# Mutational analysis of a minibinder against an archaeal HD domain-containing protein

The target was an HD domain-containing protein from Archaea.

Target sequence: MLTRDVALSALRNAGCSEDVIKHCLTVERKAVEIAEKIKGNGHKVDLELVRVGAILHDIGRAVTHGISHGIEGAKILKKLGLEDFTNFAENHIGAGIPHDEAEMLGLPSKDFLPKSLEEKIVTYADKLVSGNVSISFEEAREQFKAQIGAGENHPALKRLDALHAQIQSFMAKRKED

Starting minibinder sequence: MTRAERRVVERAARRLRALVARTRGRATREQYRRVMEAFDRDWDAAGLSNDARQELSYFLLVNVIREAR

Computed backbone of the complex, before any changes:
């Protein structure tokens, strides 16, 4: 197995900085930790997909650090023949971006929402990493709320809370049958 | 926010308010994109930290675009 090393090489060859690589590796560790707990509860989770998706999610930061880095990452991954991972990059910003918000942010008018459980795990893990340091959900939530200037009822904060609740449910609850 | 970050954010905010006003809340995606790209260029030109950059794009959405519409 050298899939992890291939993903790291892709980041370096695309021109990602050491800080971006360190961030992606921190997200990988957190995402795999979460995925292992969920799989241990009997839920179907592809651990290698989570690992590689987490490493690759920010590859677009080789092109831009702006809000379009998800789309740029998906373009890079498609060119590399890594289309199984494009959603990890394209749909990871915030807790996802619905099409009405995307349009006003100047992004294509489509939903950029994590879909699979693996994609949701990586998106959630990314929110729990500030730079290259793991933080609690409570810290991540307050930081996000303050940075976007949102009140408690803002849709972006509600999406973050919903993602948290969903992932926590999988981590706490054994799958029966 | 630092003072330099605030200056860049406030410039984008003024552009967005003007855009929403002159289009009567019907700005196109392309019109928003141009302002957001200018924000990105101004950010890069000022050499500012990227730690909160994408969240500040949401700040502009929440506190400027939606309030103006």
């Amino acid at each position: 197995m050298l899939t992890r090393d291939v993903a790291l090489s892709a980041l370096r060859n695309a021109g990602c900085s050491e800080d971006v690589i360190k961030h992606c590796l921190t997200v990988e560790r957190k995402a795999v930790e979460i995925a292992e707990k969920i799989k241990g509860n009997g839920h179907k989770v592809d651990l290698e997909l989570v690992r590689v998706g987490a490493i690759l999610h920010d590859i677009g930061r080789a092109v831009t650090h702006g809000i379009s880095h998800g789309i740029e990452g998906a373009k890079i991954l498609k060119k590399l023949g890594l289309e199984d991972f494009t959603n990890f990059a394209e749909n990871h910003i915030g807790a996802g971006i619905p099409h009405d918000e995307a349009e006003m942010l100047g992004l294509p008018s489509k939903d950029f929402l994590p879909k699979s459980l693996e994609e949701k795990i990586v998106t959630y893990a990314d929110k729990l990493v500030s730079g290259n340091v793991s933080i609690s959900f409570e810290e991540a939530r307050e930081q996000f709320k303050a940075q976007i200037g949102a009140g408690e009822n803002h849709p972006a904060l509600k999406r973050l809370d919903a993602l948290h609740a969903q992932i926590q449910s999988f981590m706490a609850k054994r799958k029966e049958d | 926010m630092t003072r330099a970050e605030r200056r860049v954010v406030e410039r984008a905010a003024r552009r967005l308010r003007a855009l929403v006003a002159r289009t009567r809340g019907r700005a196109t995606r392309e019109q928003y994109r141009r302002v957001m790209e200018a924000f990105d260029r101004d950010w890069d030109a000022a050499g500012l930290s990227n730690d909160a950059r994408q969240e500040l794009s949401y700040f502009l959405l929440v506190n400027v675009i939606r309030e103006a519409r």

Nothing was measured in the laboratory: every structure and every effect of a mutation was a computational prediction.

## 1. Y58H/I65M

Y58H/I65M, in helix 3, was expected to reduce affinity sharply relative to the starting design, which served as the reference. Binder Tyr58 had lain among target Ile67, Ile97, Leu105, Ile148 and Ala156 while hydrogen bonding to target Glu101. Histidine kept the bond but, of those nonpolar residues, reached only Ile97 and Leu105. Since binder Met65 preserved the contact with target Met104, poorer filling by the smaller, more polar ring seemed the likelier cause.

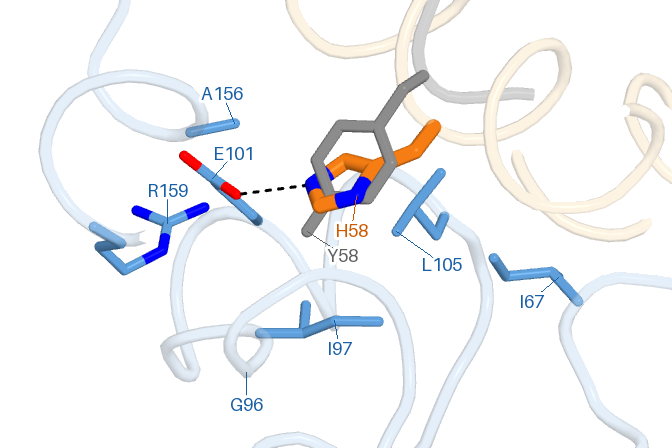
Y58H among target Ile67, Ile97, Glu101 and Leu105, with the old side chain gray, the new one orange and target residues blue. In every panel, a dashed line is a polar contact in that particular model; the text counts only contacts that most of the models share.

## 2. Y32T/F59Y

Predicted affinity fell with Y32T/F59Y, and the variant was set aside. In helix 3, binder Tyr59 met target Ile148 and Gly149 as phenylalanine had. In helix 2, the short Thr32 only grazed target Met104, and binder Arg29 and Arg33 lost contacts with the target loop from Gly106 to Pro108. A loosening of helix 2 may have been responsible.

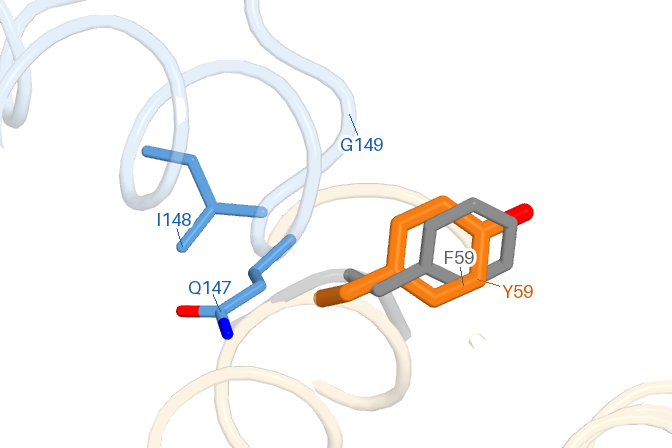
F59Y beside target Gln147, Ile148 and Gly149.

## 3. L61K/N63Y

A large loss of affinity was predicted for L61K/N63Y, both in helix 3. Binder Leu61 had rested against target Glu101, Met104 and Leu105, and binder Asn63 had hydrogen bonded to the backbone of target Ile148. The variant could not be placed reliably, so the cost of a charge beside nonpolar residues, or of a bulky ring near the backbone, remained conjectural.

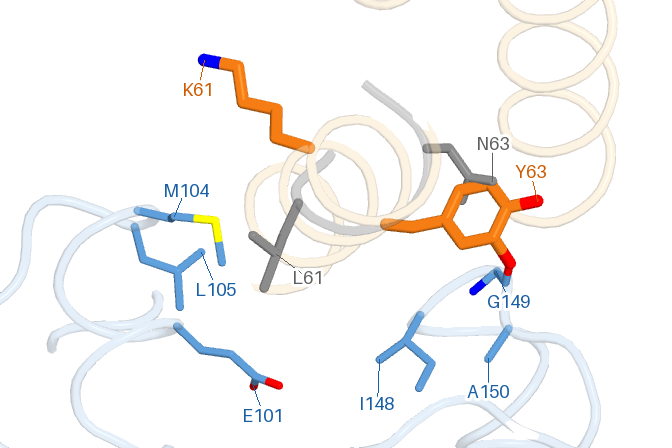
L61K and N63Y with target Glu101, Met104, Leu105 and Ile148.

## 4. R33M/E55R

R33M/E55R was expected to reduce affinity greatly, and its binding geometry was uncertain. In the reference, Arg33 of helix 2 touched target Gly106, while Glu55 of helix 3 formed a salt bridge with target Lys127. Arginine at position 55 would have set two positive charges close together, a plausible penalty that could not be separated from the effect of R33M.

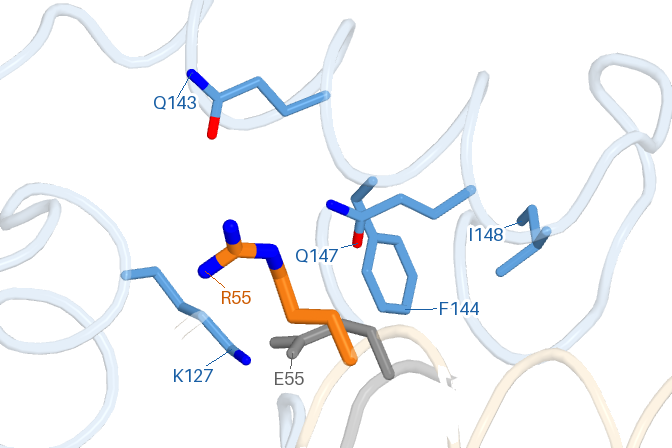
E55R near target Lys127, Phe144, Gln147 and Ile148.

## 5. Y32V/R66Y

Modelled affinity dropped steeply with Y32V/R66Y. Binder Tyr32 in helix 2 and Arg66 in helix 3 had both contacted target Met104, and the arginine had formed salt bridges with target Asp100 and Glu101. No dependable complex emerged, although valine's shorter reach and tyrosine's lack of positive charge could each have contributed.

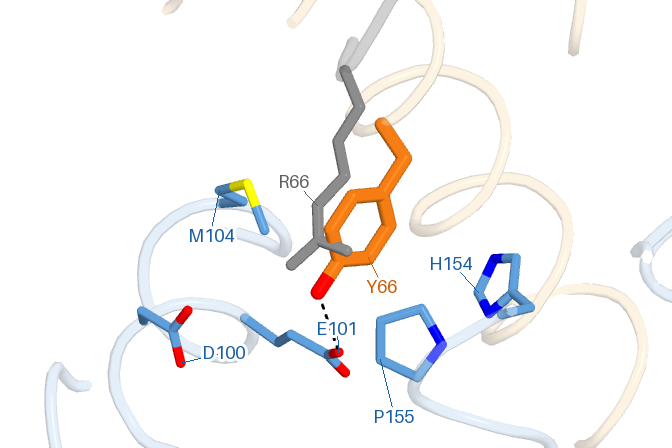
R66Y near target Asp100, Glu101 and Met104.

## 6. R53Q/L56G

R53Q/L56G, in helix 3, was expected to enhance affinity and became the reference. Binder Gln53 retained the arginine's contacts with target His65 and Gly66, and Gly56 gave up only a glancing touch on target Gln147. Binder Asn50 gained a hydrogen bond to target His65, whereas binder Ala52 and Glu55 lost contact with target Gln147 and Phe144, respectively. These mixed changes did not clearly explain the gain.

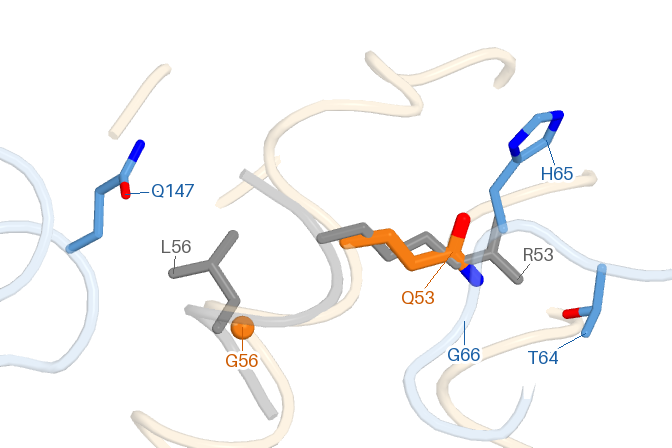
R53Q and L56G with target His65, Gly66 and Gln147.

## 7. E55R/L61R

Against the new reference, E55R/L61R was predicted to bind far more weakly. In helix 3, Glu55 had adjoined target Gln147 and Ile148, and Leu61 had met target Glu101, Met104 and Leu105. The variant's placement was unreliable, but the result echoed variants 3 and 4, suggesting that positive charge was poorly tolerated at one or both positions.

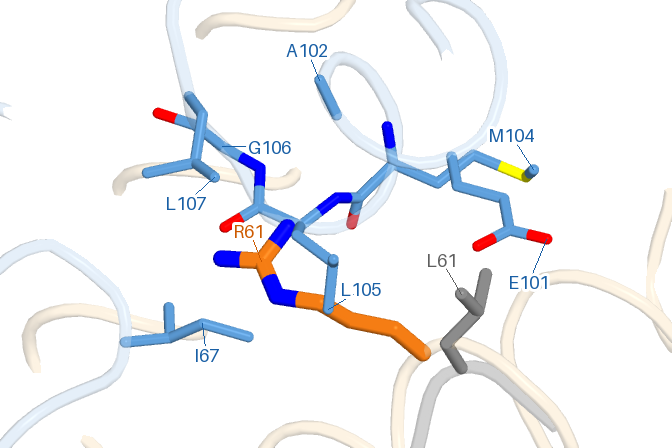
L61R, superimposed on the earlier design's pose, near target Glu101, Met104 and Leu105.

## 8. N63L/R69Q

N63L/R69Q was expected to reduce affinity severely. Binder Leu63 could not reproduce asparagine's hydrogen bond to the backbone of target Ile148, and the binder's terminal residue, now Gln69, no longer stayed against target Met104. Binder Tyr58 also lost its packing against target Glu101. The branched leucine may have suited this site poorly, though neither mutation was tested alone.

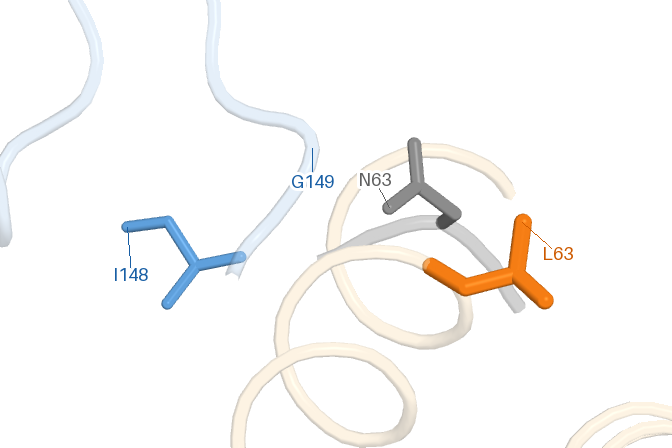
N63L beside target Ile148 and Gly149.

## 9. D40E/N63M

Much lower affinity was computed for D40E/N63M. In helix 2, the longer Glu40 only brushed target Gly66 and Ile67, adding little to aspartate's marginal contact. Binder Met63 lost the bond to target Ile148 without finding another partner, and binder Arg69 parted from target Met104. As with leucine, a sizeable nonpolar side chain at position 63 may have unsettled the end of helix 3.

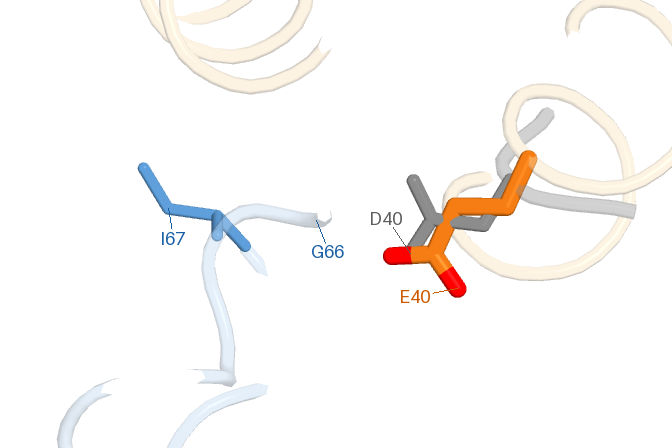
D40E beside target Gly66 and Ile67.

## 10. Y58M/N63F

With Y58M/N63F, affinity was expected to fall substantially. Binder Met58 touched only target Phe144 and Ile148, forfeiting most of tyrosine's nonpolar contacts and its hydrogen bonds to target Glu101 and Arg159. Binder Phe63 made no lasting contact in place of the bond to target Ile148. Methionine, lacking both ring and hydroxyl, was probably a poor substitute for tyrosine.

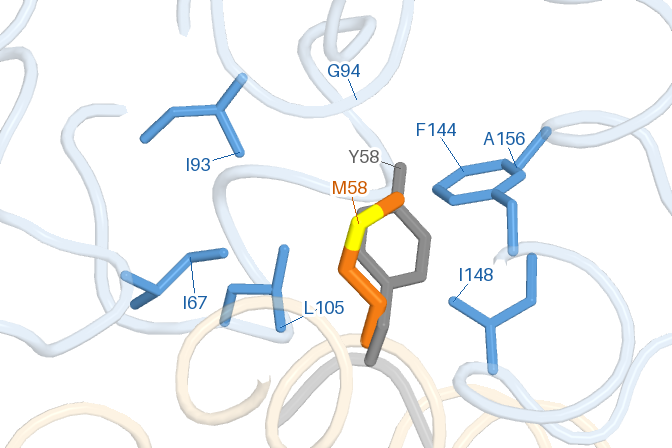
Y58M among target Ile67, Leu105, Phe144 and Ile148.

## 11. Y32E/R66K

Y32E/R66K brought a major reduction in predicted affinity. Binder Glu32 lost tyrosine's contact with target Met104, and helix 2 again shed contacts with the target loop from Gly106 to Pro108. Binder Lys66, although still positive, did not maintain the salt bridge to target Asp100. Arginine's longer reach and broad guanidinium group may therefore have mattered alongside its charge.

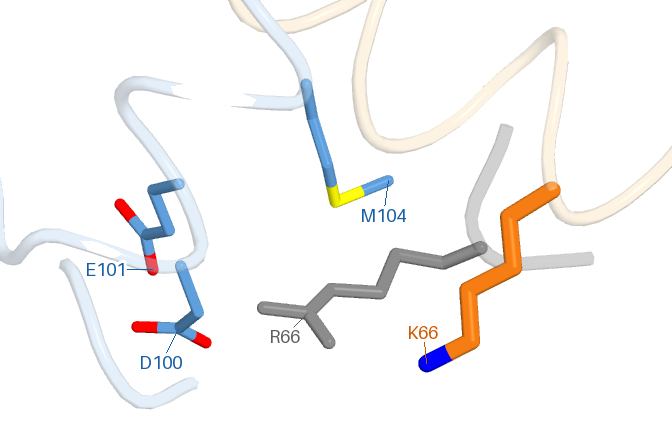
R66K near target Asp100, Glu101 and Met104.

## 12. Y58W/N63Y

The aromatic pair Y58W/N63Y was expected to reduce affinity markedly. Binder Trp58 kept target Ile97 and Ile148 as neighbours and gained Ile93, Gly94 and Phe144, but lost tyrosine's other contacts, including its hydrogen bonds. Binder Tyr63 had no stable partner, and binder Gln54 lost its hydrogen bond to target Arg61. The added aromatic surface apparently did not offset these losses.

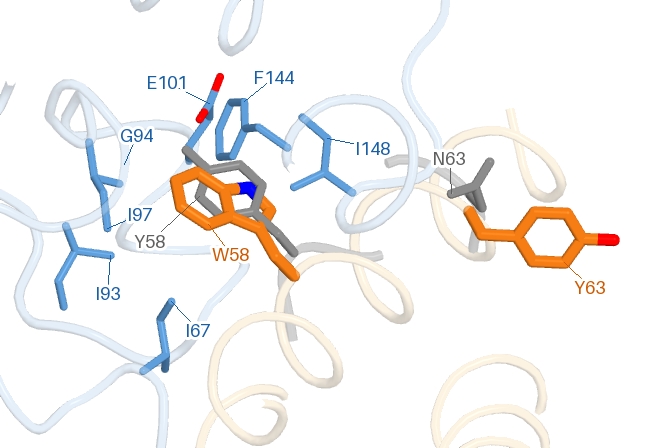
Y58W and N63Y with target Ile93, Ile97, Glu101, Phe144 and Ile148.

## 13. Y32K/V62H

Predicted binding was far weaker for Y32K/V62H. Both residues nevertheless kept their neighbours and gained hydrogen bonds: Lys32 in helix 2 to the backbone of target Glu103, and His62 in helix 3 to target His154. Meanwhile, binder Gln54 and Tyr58 lost their bonds to target Arg61 and Glu101, respectively. The new polar contacts may have come at the expense of more valuable ones.

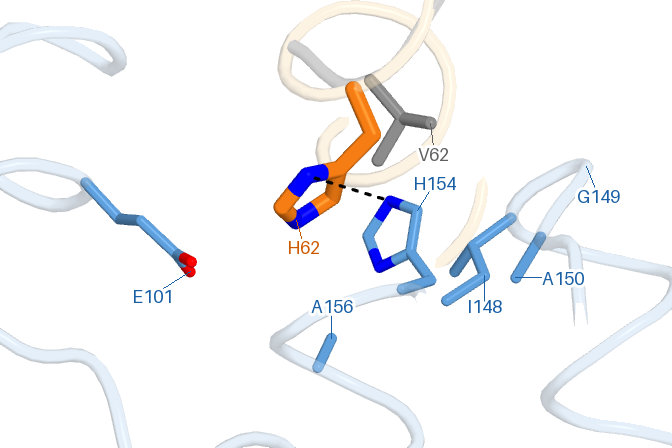
V62H near target Glu101, Ile148 and His154.

## 14. N63H/I65Y

N63H/I65Y was expected to reduce affinity by a wide margin. Binder His63 lost the bond to the backbone of target Ile148, while binder Tyr65 and Arg69 both disengaged from target Met104. The larger rings may have kept the end of helix 3 from settling against the target.

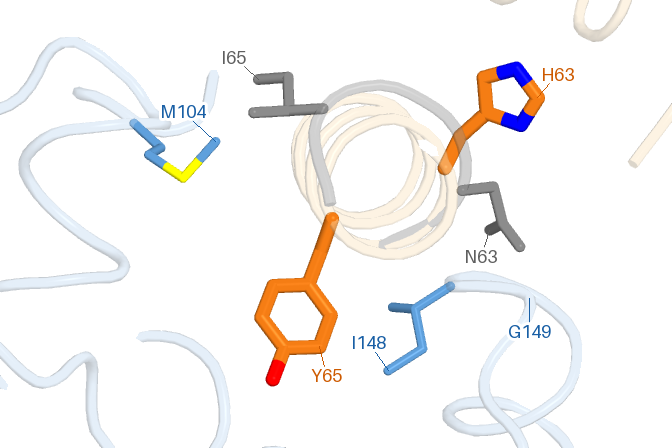
N63H and I65Y with target Met104, Ile148 and Gly149.

## 15. M36F/N63G

M36F/N63G was expected to enhance affinity greatly, and both mutations were carried into a new reference. Phe36 in helix 2 contacted target Leu105, as methionine had, while Gly63 in helix 3 gave up the bond to target Ile148. The binder also shifted: its Asp40 now hydrogen bonded to the backbone of target Ile67, and its Gln53 left target His65 and Gly66 to bond with the backbone of target Gln147. Binder Phe59 lay among target Ile93, Ile97, Phe144, Ile148 and Ala156, partly where binder Tyr58 had been.

The Asn63 bond was thus dispensable in this arrangement. Removing the side chain may have allowed a fit that larger replacements prevented, although the two mutations were not separated.

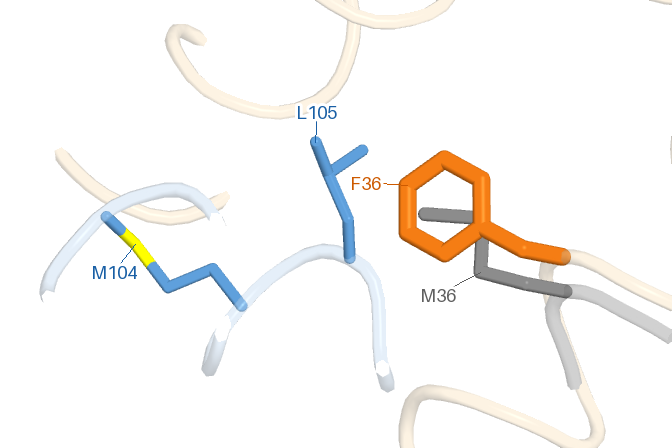
M36F beside target Met104 and Leu105.

## 16. F36G/A52G

F36G/A52G left predicted affinity essentially unchanged, and the reference was retained. Binder Gly36 lost the contact with target Leu105, while Gly52 in helix 3 skimmed target Gln147 as alanine had. The Phe36 ring therefore appeared to contribute little, which pointed indirectly to N63G as the source of the preceding gain.

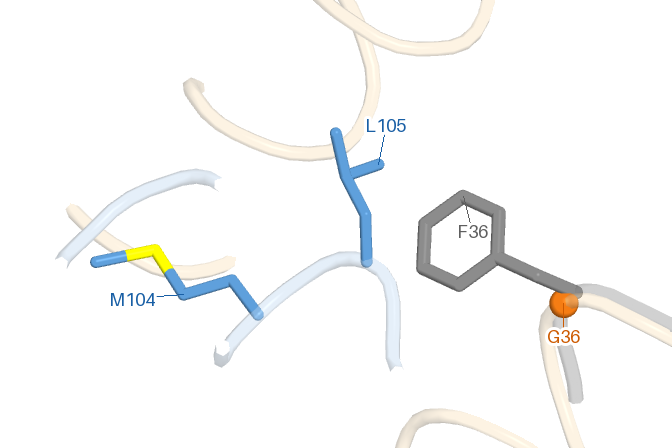
F36G beside target Met104 and Leu105.

## 17. R29P/L60A

No appreciable change in affinity was expected from R29P/L60A, so it was not adopted. Pro29 in helix 2 exchanged arginine's contacts with target Gly106, Leu107 and Pro108 for target Glu103, and Ala60 in helix 3 still touched target Ile148. Binder Asp40 lost its backbone bond, and binder Phe59 lost contact with target Ile93 and Ile148. The contacts did not explain why these losses cost so little.

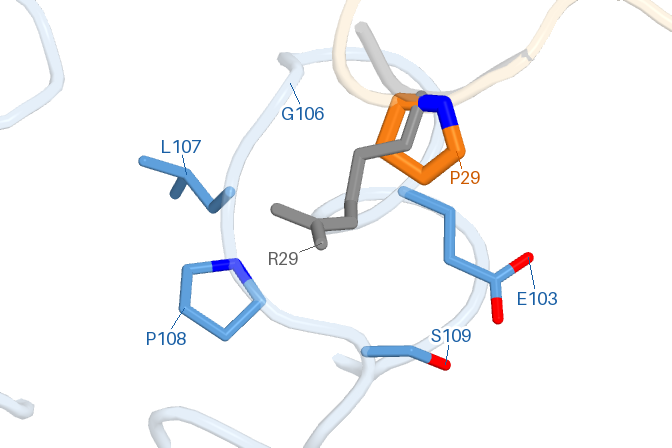
R29P near target Glu103, Gly106, Leu107 and Pro108.

## The resulting design and the target's preferences

The best design was variant 15, which carried M36F/R53Q/L56G/N63G and was predicted to bind far more strongly than the starting design.

Final sequence: MTRAERRVVERAARRLRALVARTRGRATREQYRRVFEAFDRDWDAAGLSNDAQQEGSYFLLVGVIREAR

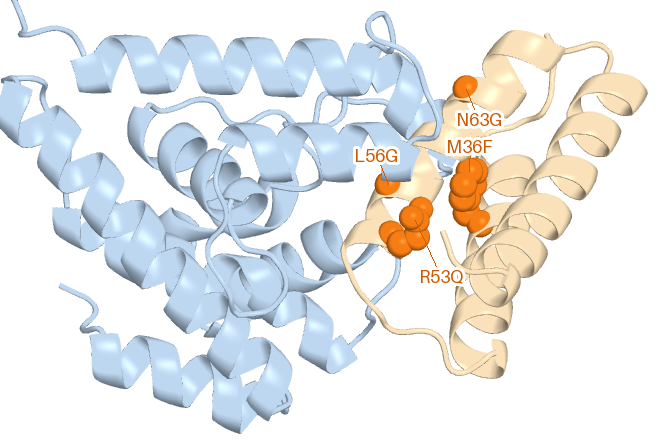
The whole final complex, with the target pale blue, the binder pale orange and side chains that differ from the start shown as orange spheres.

The predictions favored an interface carried mainly by helix 3. In the confidently modelled final complex, binder Phe59 occupied the nonpolar patch around target Ile97, Phe144 and Ile148, while binder Tyr58 lay against target Ile67 and Leu105 and hydrogen bonded to the Ile67 backbone. Binder Tyr32, Val62 and Ile65 supplied aromatic and aliphatic cover for target Met104. Charges were complementary, with binder Glu55 facing target Lys127 and binder Arg66 facing target Asp100 and Glu101. Glycine at position 63, and Gln53 together with Gly56, accompanied the gains, whereas positions 29, 36, 52 and 60 tolerated smaller residues.

The predictions disfavored larger side chains at binder position 63, positive charge at 55 or 61, histidine at 62, and replacement of Tyr32, Tyr58, Ile65 or Arg66. Because every variant paired two mutations, these preferences remained inferences, but together they favored preserving the aromatic contacts and salt bridges while keeping position 63 as small as possible.